Residue Swaps in a Minibinder Against an AbiEi Family Antitoxin Domain

The target is the type IV toxin-antitoxin system AbiEi family antitoxin domain-containing protein from *Phascolarctobacterium faecium*.

Target sequence: MDEPISEAAQVSQLFPDGVLCMYTALFYYRYSDRTPLEWNIAVDRDTSKSRFKLDHPFVRPYYMKKEFLTFGVTTADYGDCTMQIFDRDRLICECVFCENKMDRETYNKAIQSYVADTQKNVPKLLEYAQKRRVLKKVTDRIGVWL

Starting binder sequence: DDDYDEEEFYILLALYLRFLARFIRIMKQAKKGPGPGPGPKSGEEQRAFVKQFRRMYPYFLRQLPKFLKKRAKKKRKKQ

In silico complex, binder last:
């Protein structure tokens, strides 16, 4: 009996060491209402680009140093599988890091949603921003609202 | 520790002082009891802020020795 596995399970099997980020993570935390068209996955910058030549599921890699994949990581529950995902505080640091490449409306909504989110952890935000070397940017962009 | 950014410490200090000032205002309002101040914009918002402020103290304490170590090194290498 052939039973199809979910897209989440397929992505989990294809990229076990990847970390969900950007628009995928924003949607997961409800910081964005837009369902992403492709899975946004942070991977080690040494990962072969050929792994992302897929007809399905659609995946968009975000390459970074391996050391940046080791903090601010938690699990996302998709029912039939779990995947690594950046937590709320680390996700915002990544958005600030990538602010010039993000859709402006989605970026602004993400910041507004985070500021209002009582589950945010400001010390973790600041610690991750230091490690990601975006502390000044983060405090300039959202410090007044904290 | 040897690469601690002194500018980052001052950024964190400024943010911590803003948190402290807001905490003091909350405590002053509580001492006065019910008065003509704005209604609670949200007691939930104030409680959430106090929770974040309590977390900020140990985080800031972890920055202080790194800053002091960096300044001590700078004094010894005075040119």
């Amino acid at each position: 009996m052939d039973e199809p596995i979910s897209e989440a399970a397929q992505v989990s099997q294809l990229f076990p060491d990847g970390v969900l980020c950007m628009y995928t993570a924003l949607f997961y935390y409800r910081y964005s209402d837009r369902t992403p068209l492709e899975w946004n996955i942070a991977v080690d910058r040494d990962t072969s680009k050929s792994r992302f030549k897929l007809d399905h599921p659609f995946v968009r890699p975000y390459y970074m140093k391996k050391e940046f994949l080791t903090f601010g990581v938690t699990t996302a529950d998709y029912g039939d599988c779990t995947m690594q995902i950046f937590d709320r505080d680390r996700l915002i640091c990544e958005c600030v890091f990538c602010e010039n490449k993000m859709d402006r409306e989605t970026y602004n909504k993400a910041i507004q949603s985070y500021v209002a989110d009582t589950q945010k952890n400001v010390p973790k935000l600041l610690e991750y921003a230091q490690k990601r070397r975006v502390l000044k940017k983060v405090t300039d962009r959202i410090g007044v609202w904290l | 520790d040897d690469d601690y950014d002194e500018e980052e410490f001052y950024i964190l200090l400024a943010l911590y002082l803003r948190f402290l000032a807001r905490f003091i205002r909350i405590m002053k309002q509580a001492k006065k009891g019910p008065g003509p101040g704005p209604g609670p914009k949200s007691g939930e918002e104030q409680r959430a802020f106090v929770k974040q402020f309590r977390r900020m103290y140990p985080y800031f304490l972890r920055q202080l020795p790194k800053f002091l170590k960096k300044r001590a090194k700078k004094k010894r290498k005075k040119q």

Every structure and every outcome described here is a computed prediction; none comes from a laboratory measurement.

1. Design 1 changes Leu12 to Ile on the binder's first helix, and it is predicted to improve binding over the starting design. Leu12 packs against the target's Leu126 and Leu135; Ile12 keeps only Leu135. Elsewhere, the binder's Arg55 gains a hydrogen bond to the backbone of the target's Lys120. Both side chains are nonpolar and equal in size, so the swap preserves the greasy character that Leu135 favors, though the contacts do not clearly explain the gain. Ile12 is carried forward in the current lead.

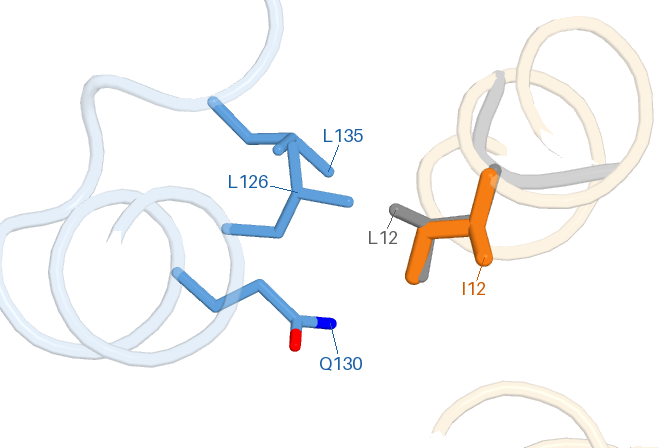
Leu12 to Ile, with the old side chain in gray, the new one in orange and the target's Leu126, Gln130 and Leu135 in blue. Dashes in these pictures mark polar contacts in a single prediction; the discussion ignores those that don't recur across predictions.

2. Design 2 changes Phe19 to Ala, also on helix 1, and predicted binding is reduced against the current lead. Phe19 packs on the target's Val122 and Leu146, while Ala19 has no lasting contact with the target. The binder's Met56, on helix 2, also loses its packing on the target's Pro123 and Leu126. The likely reason is size: Ala is too small to cover the nonpolar surface that Phe covers. The lead keeps Phe19.

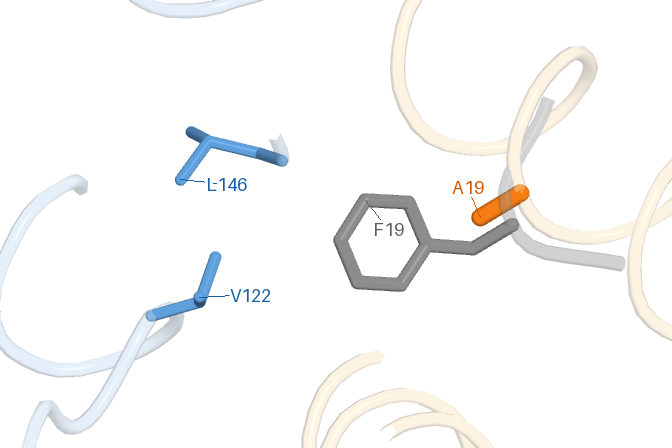
Phe19 to Ala, shown with the target's Val122 and Leu146.

3. Design 3 changes Arg55 to Met on helix 2, and predicted affinity stays about level with the current lead. Arg55 hydrogen-bonds to the backbone of the target's Lys120 and packs on Asn121 and Pro123. Met55 gives up the hydrogen bond but keeps the packing. Elsewhere, the binder's Arg18 gains a hydrogen bond to the backbone of the target's Val144, and Gln52 loses its packing on Val122. Met is long and nonpolar, which probably lets it hold on to Pro123 without the charge. The lead keeps Arg55.

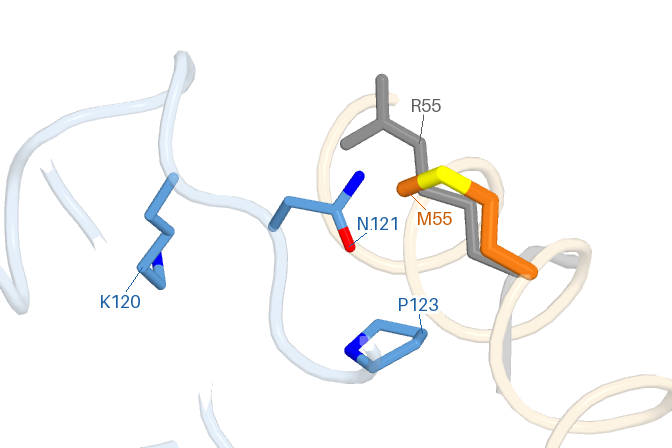
Arg55 to Met, shown with the target's Lys120, Asn121 and Pro123.

4. Design 4 changes Phe19 to Thr, and its predicted affinity falls far below that of the current lead. Where Phe19 packs on the target's Val122 and Leu146, Thr19 only grazes Leu146. Thr is smaller than Phe and carries a polar group, so it is probably a poor stand-in beside two nonpolar residues. The contacts do not say why it fares worse than Ala does against the same lead. Phe19 stays.

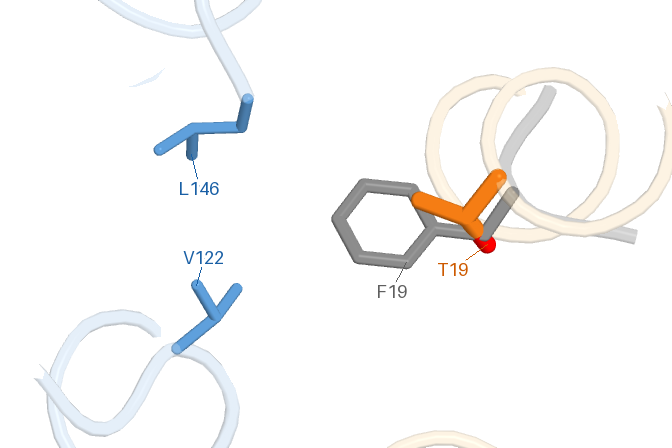
Phe19 to Thr, shown with the target's Val122 and Leu146.

5. Design 5 makes two swaps on helix 1, Glu8 to Lys and Phe19 to Glu, and together they are predicted to impair binding severely. In the lead, Glu8 hydrogen-bonds to the target's Gln130 and packs on Leu135, while Phe19 packs on Val122 and Leu146. The model cannot place the new binder reliably, so no replacement contacts can be read. One swap reverses a charge and the other puts a charge where a nonpolar ring was; either could plausibly do harm, and this design cannot separate them. Neither is kept.

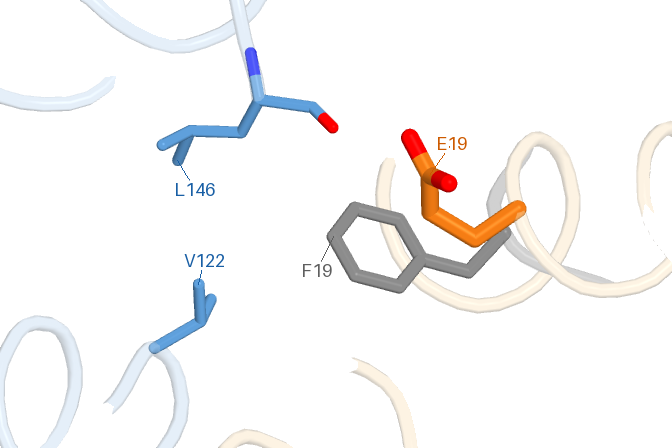
Phe19 to Glu, with the variant laid onto the earlier design's pose, near the target's Val122 and Leu146.

6. Design 6 pairs Phe49 to Tyr with Gln63 to Asn, both on helix 2, and predicted binding is greatly reduced relative to the current lead. Before the swaps, Phe49 only brushes the target's Leu146 and Gln63 only brushes Gln130. Afterwards the modelled placement is too uncertain to interpret. Such light contacts do not explain so large a loss, and the pair leaves open which swap is responsible. The lead is unchanged.

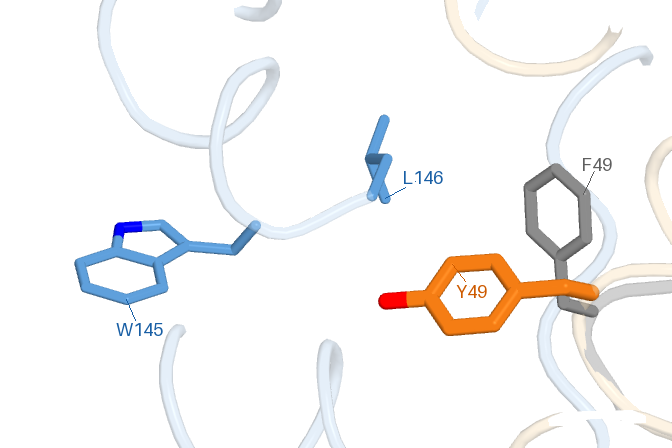
Phe49 to Tyr, shown with the target's Trp145 and Leu146.

7. Design 7 changes Glu8 to Val, and the predicted loss of affinity against the current lead is large. Val8 still packs on the target's Leu135, and on Gln130 too, but the hydrogen bond from Glu8 to Gln130 is gone. The binder's Arg55 also loses its hydrogen bond to the backbone of Lys120. Val has no polar group to offer Gln130, which is a likely part of the cause. Glu8 remains in the lead.

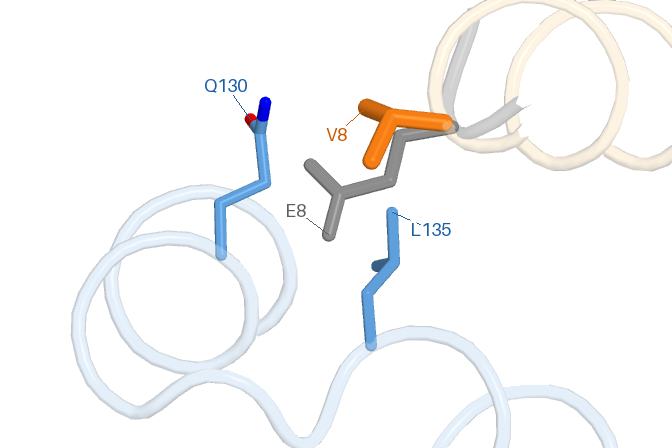
Glu8 to Val, shown with the target's Gln130 and Leu135.

8. Design 8 combines Phe19 to Met on helix 1 with Tyr59 to Phe on helix 2, and it is predicted to improve binding over the current lead. Met19 makes no lasting contact, whereas Phe19 packed on the target's Val122 and Leu146. Phe59 keeps Tyr59's packing on Pro123 and Leu126 but drops its hydrogen bond to Gln130. Meanwhile the binder's Leu15 gains packing on Leu146. Both new side chains are large and nonpolar, which may suit this greasy region, but the credit cannot be divided between them. Met19 and Phe59 both enter the lead.

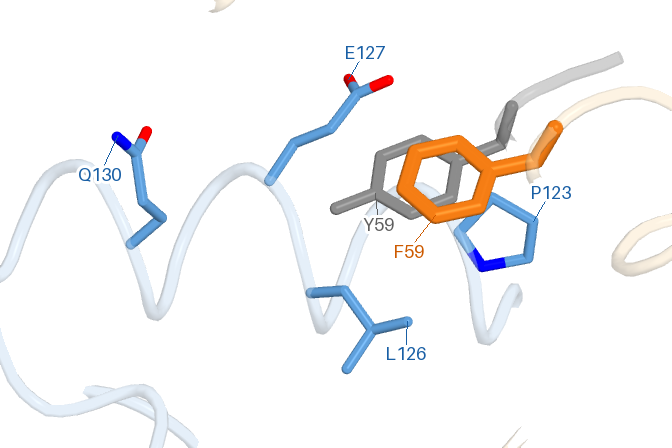
Tyr59 to Phe, shown with the target's Pro123, Leu126, Glu127 and Gln130.

9. Design 9 swaps Leu15 to Gln and Arg22 to Glu, both on helix 1, and predicted affinity drops steeply from the current lead. Leu15 packs on the target's Leu126 and Leu146, and Arg22 lies lightly against Trp145 and Leu146. With both changed, the model offers no dependable placement. A polar Gln is probably a poor match for two leucines, but the reversed charge at position 22 may matter as well, and the two effects cannot be told apart. Leu15 and Arg22 stay.

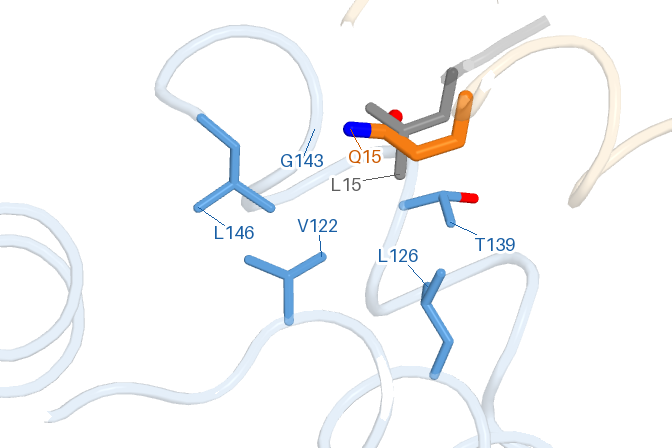
Leu15 to Gln, shown with the target's Val122, Leu126, Thr139, Gly143 and Leu146.

10. Design 10 changes Arg55 to His, and predicted binding is essentially unchanged from the current lead. Arg55 hydrogen-bonds to the backbone of the target's Lys120 and packs on Pro123; His55 retains only the packing. The binder's Lys51 picks up a hydrogen bond to the backbone of Thr118, which may help to offset the loss. As with Met at this position, contact with Pro123 survives the swap. The lead keeps Arg55.

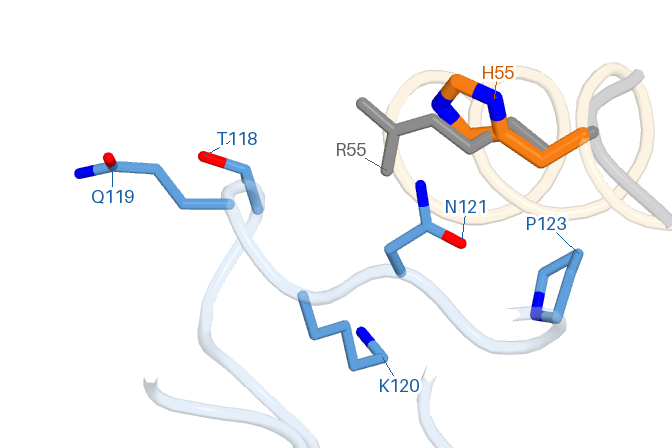
Arg55 to His, shown with the target's Thr118, Gln119, Lys120, Asn121 and Pro123.

11. Design 11 changes Gln52 to Phe on helix 2, and it is predicted to bind far more weakly than the current lead. Gln52 hydrogen-bonds to the backbone of the target's Lys120 and Val122 and packs on both residues. No trustworthy placement emerges for Phe52. Phe is bulkier and its side chain cannot form those hydrogen bonds, so it probably suits this spot badly. Gln52 stays.

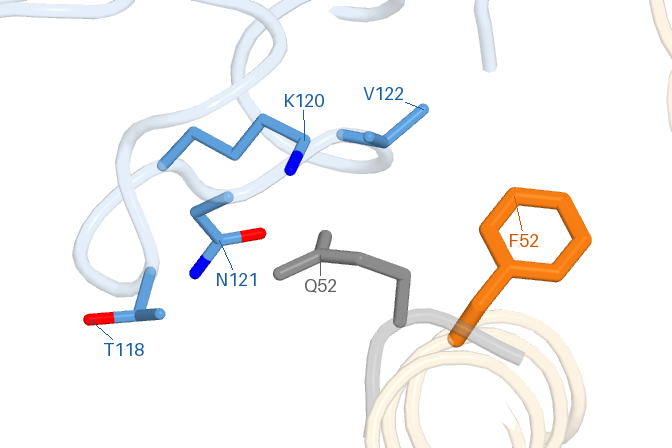
Gln52 to Phe, shown with the target's Thr118, Lys120, Asn121 and Val122.

12. Design 12 makes the swap Phe49 to Tyr on its own, and predicted binding is improved over the current lead. Phe49 only skims the target's Leu146, while Tyr49 packs on it and hydrogen-bonds to its backbone. Tyr keeps the aromatic ring and adds a hydroxyl, which plausibly accounts for the gain. The same swap appeared in Design 6 beside Gln63 to Asn, which casts suspicion on Asn63, although the lead has also changed since then. Tyr49 is carried forward.

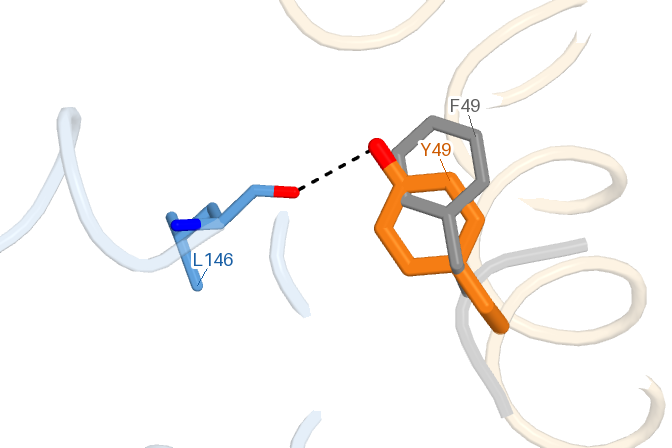
Phe49 to Tyr, shown with the target's Leu146.

13. Design 13 changes Pro38 to Glu in the loop between the helices, and predicted affinity falls below that of the current lead. Neither side chain has a lasting contact with the target, so any effect must be indirect. Near the front of the binder, Asp3 loses a hydrogen bond from its backbone to the target's Gln130, and Tyr4 loses its packing on Gln130 and Leu135. In exchange, the binder's Ile11 and Ile12 gain packing on Leu135, and Met56 gains packing on Val122. These shifts do not show why the exchange is unfavorable. Pro38 stays.

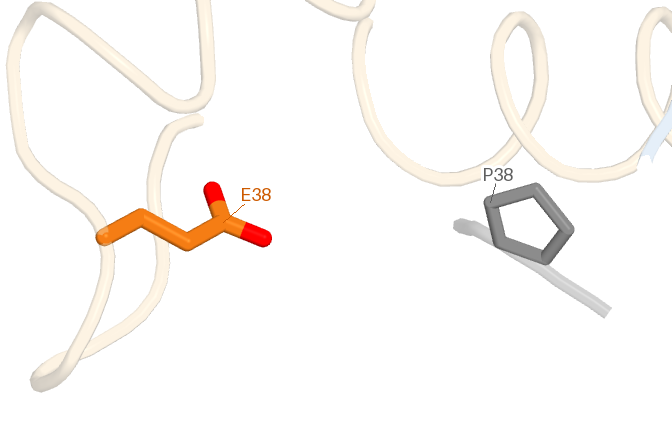
Pro38 to Glu, with the old binder laid onto the new pose; no target residue is close enough to be drawn.

14. Design 14 joins Arg22 to Lys on helix 1 with Gln52 to Asn on helix 2, and predicted binding is about the same as the current lead's. Arg22 hydrogen-bonds to the backbone of the target's Trp145, but Lys22 merely grazes Trp145 and Leu146. Gln52 loses its hydrogen bonds to the backbone of Lys120 and Val122, leaving Asn52 in light contact with Lys120, Val122 and Leu146. Lys preserves the positive charge and Asn the polar character, which may be why the pair is tolerated. The lead keeps Arg22 and Gln52.

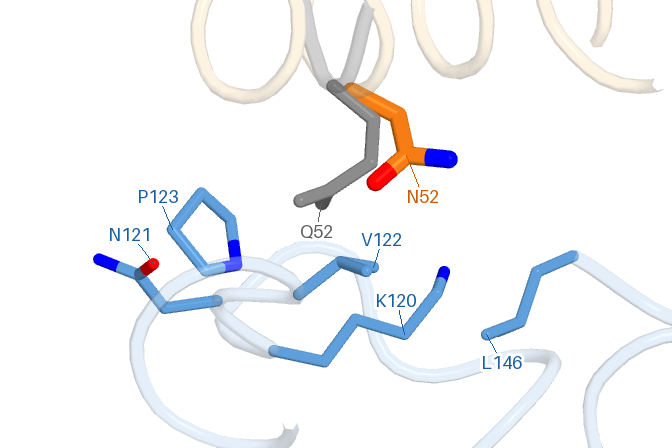
Gln52 to Asn, shown with the target's Lys120, Asn121, Val122, Pro123 and Leu146.

15. Design 15 changes Gln63 to Glu on helix 2, and no real change in predicted affinity follows. Neither Gln63 nor Glu63 has a lasting contact with the target. The added negative charge probably sits too far from the interface to matter much. Gln63 stays in the lead.

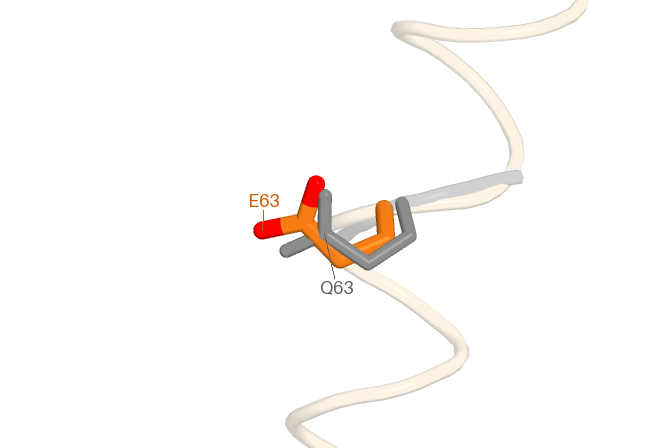
Gln63 to Glu; no target residue is close enough to be drawn.

16. Design 16 changes Glu44 to Lys, near the start of helix 2, and predicted binding matches that of the current lead. The position has no lasting target contact before or after, so even a reversed charge has little to act on directly. The binder's Arg18 does lose a hydrogen bond to the backbone of the target's Val144, with no visible cost in the prediction. The lead keeps Glu44.

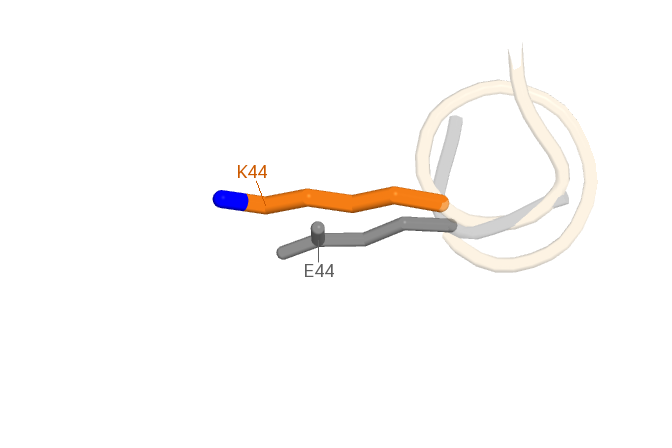
Glu44 to Lys; no target residue is close enough to be drawn.

The overall best is Design 12, which carries Ile12, Met19, Tyr49 and Phe59. Its predicted binding is far better than that of the starting design, and its modelled interface is a confident one.

Final binder sequence: DDDYDEEEFYIILALYLRMLARFIRIMKQAKKGPGPGPGPKSGEEQRAYVKQFRRMYPFFLRQLPKFLKKRAKKKRKKQ

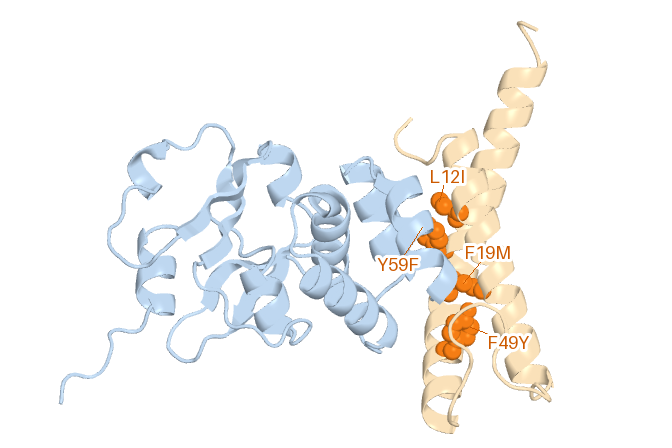
The whole final complex, with the target in pale blue, the binder in pale orange and the side chains that differ from the start as orange spheres.

What this target wants from a binder

The predictions favor a binder whose two helices pair nonpolar packing with a few well-placed polar contacts. On helix 1, position 8 favors Glu, which bonds to the target's Gln130; Val there is costly, and Lys fails in a pair that leaves its own share unclear. Position 12 accepts Ile. Position 15 seems to want a nonpolar side chain such as Leu against Leu126 and Leu146, though Gln was tried only alongside another swap. Position 19 favors a large nonpolar residue: Phe serves, Met is accepted in a winning pair, and Ala and Thr both lose.

Arg18 and Arg22 reach the backbone of the target's stretch from Gly143 to Leu146. Lys appears tolerable at position 22, while Glu is a risk not yet tested alone.

On helix 2, Tyr at position 49 is favored for both packing on Leu146 and bonding to its backbone. Position 52 suits a polar side chain such as Gln, with Asn apparently tolerated; bulky Phe is best avoided. Position 55 is forgiving, since Arg, Met and His all keep contact with Pro123 and score alike in prediction. Position 59 favors an aromatic ring over Pro123 and Leu126, and Phe does well there without Tyr's hydrogen bond.

Away from the contacts, Glu at position 63 and Lys at position 44 change little, but Pro38 is better left alone: a residue that never touches the target can still matter to the predicted fit.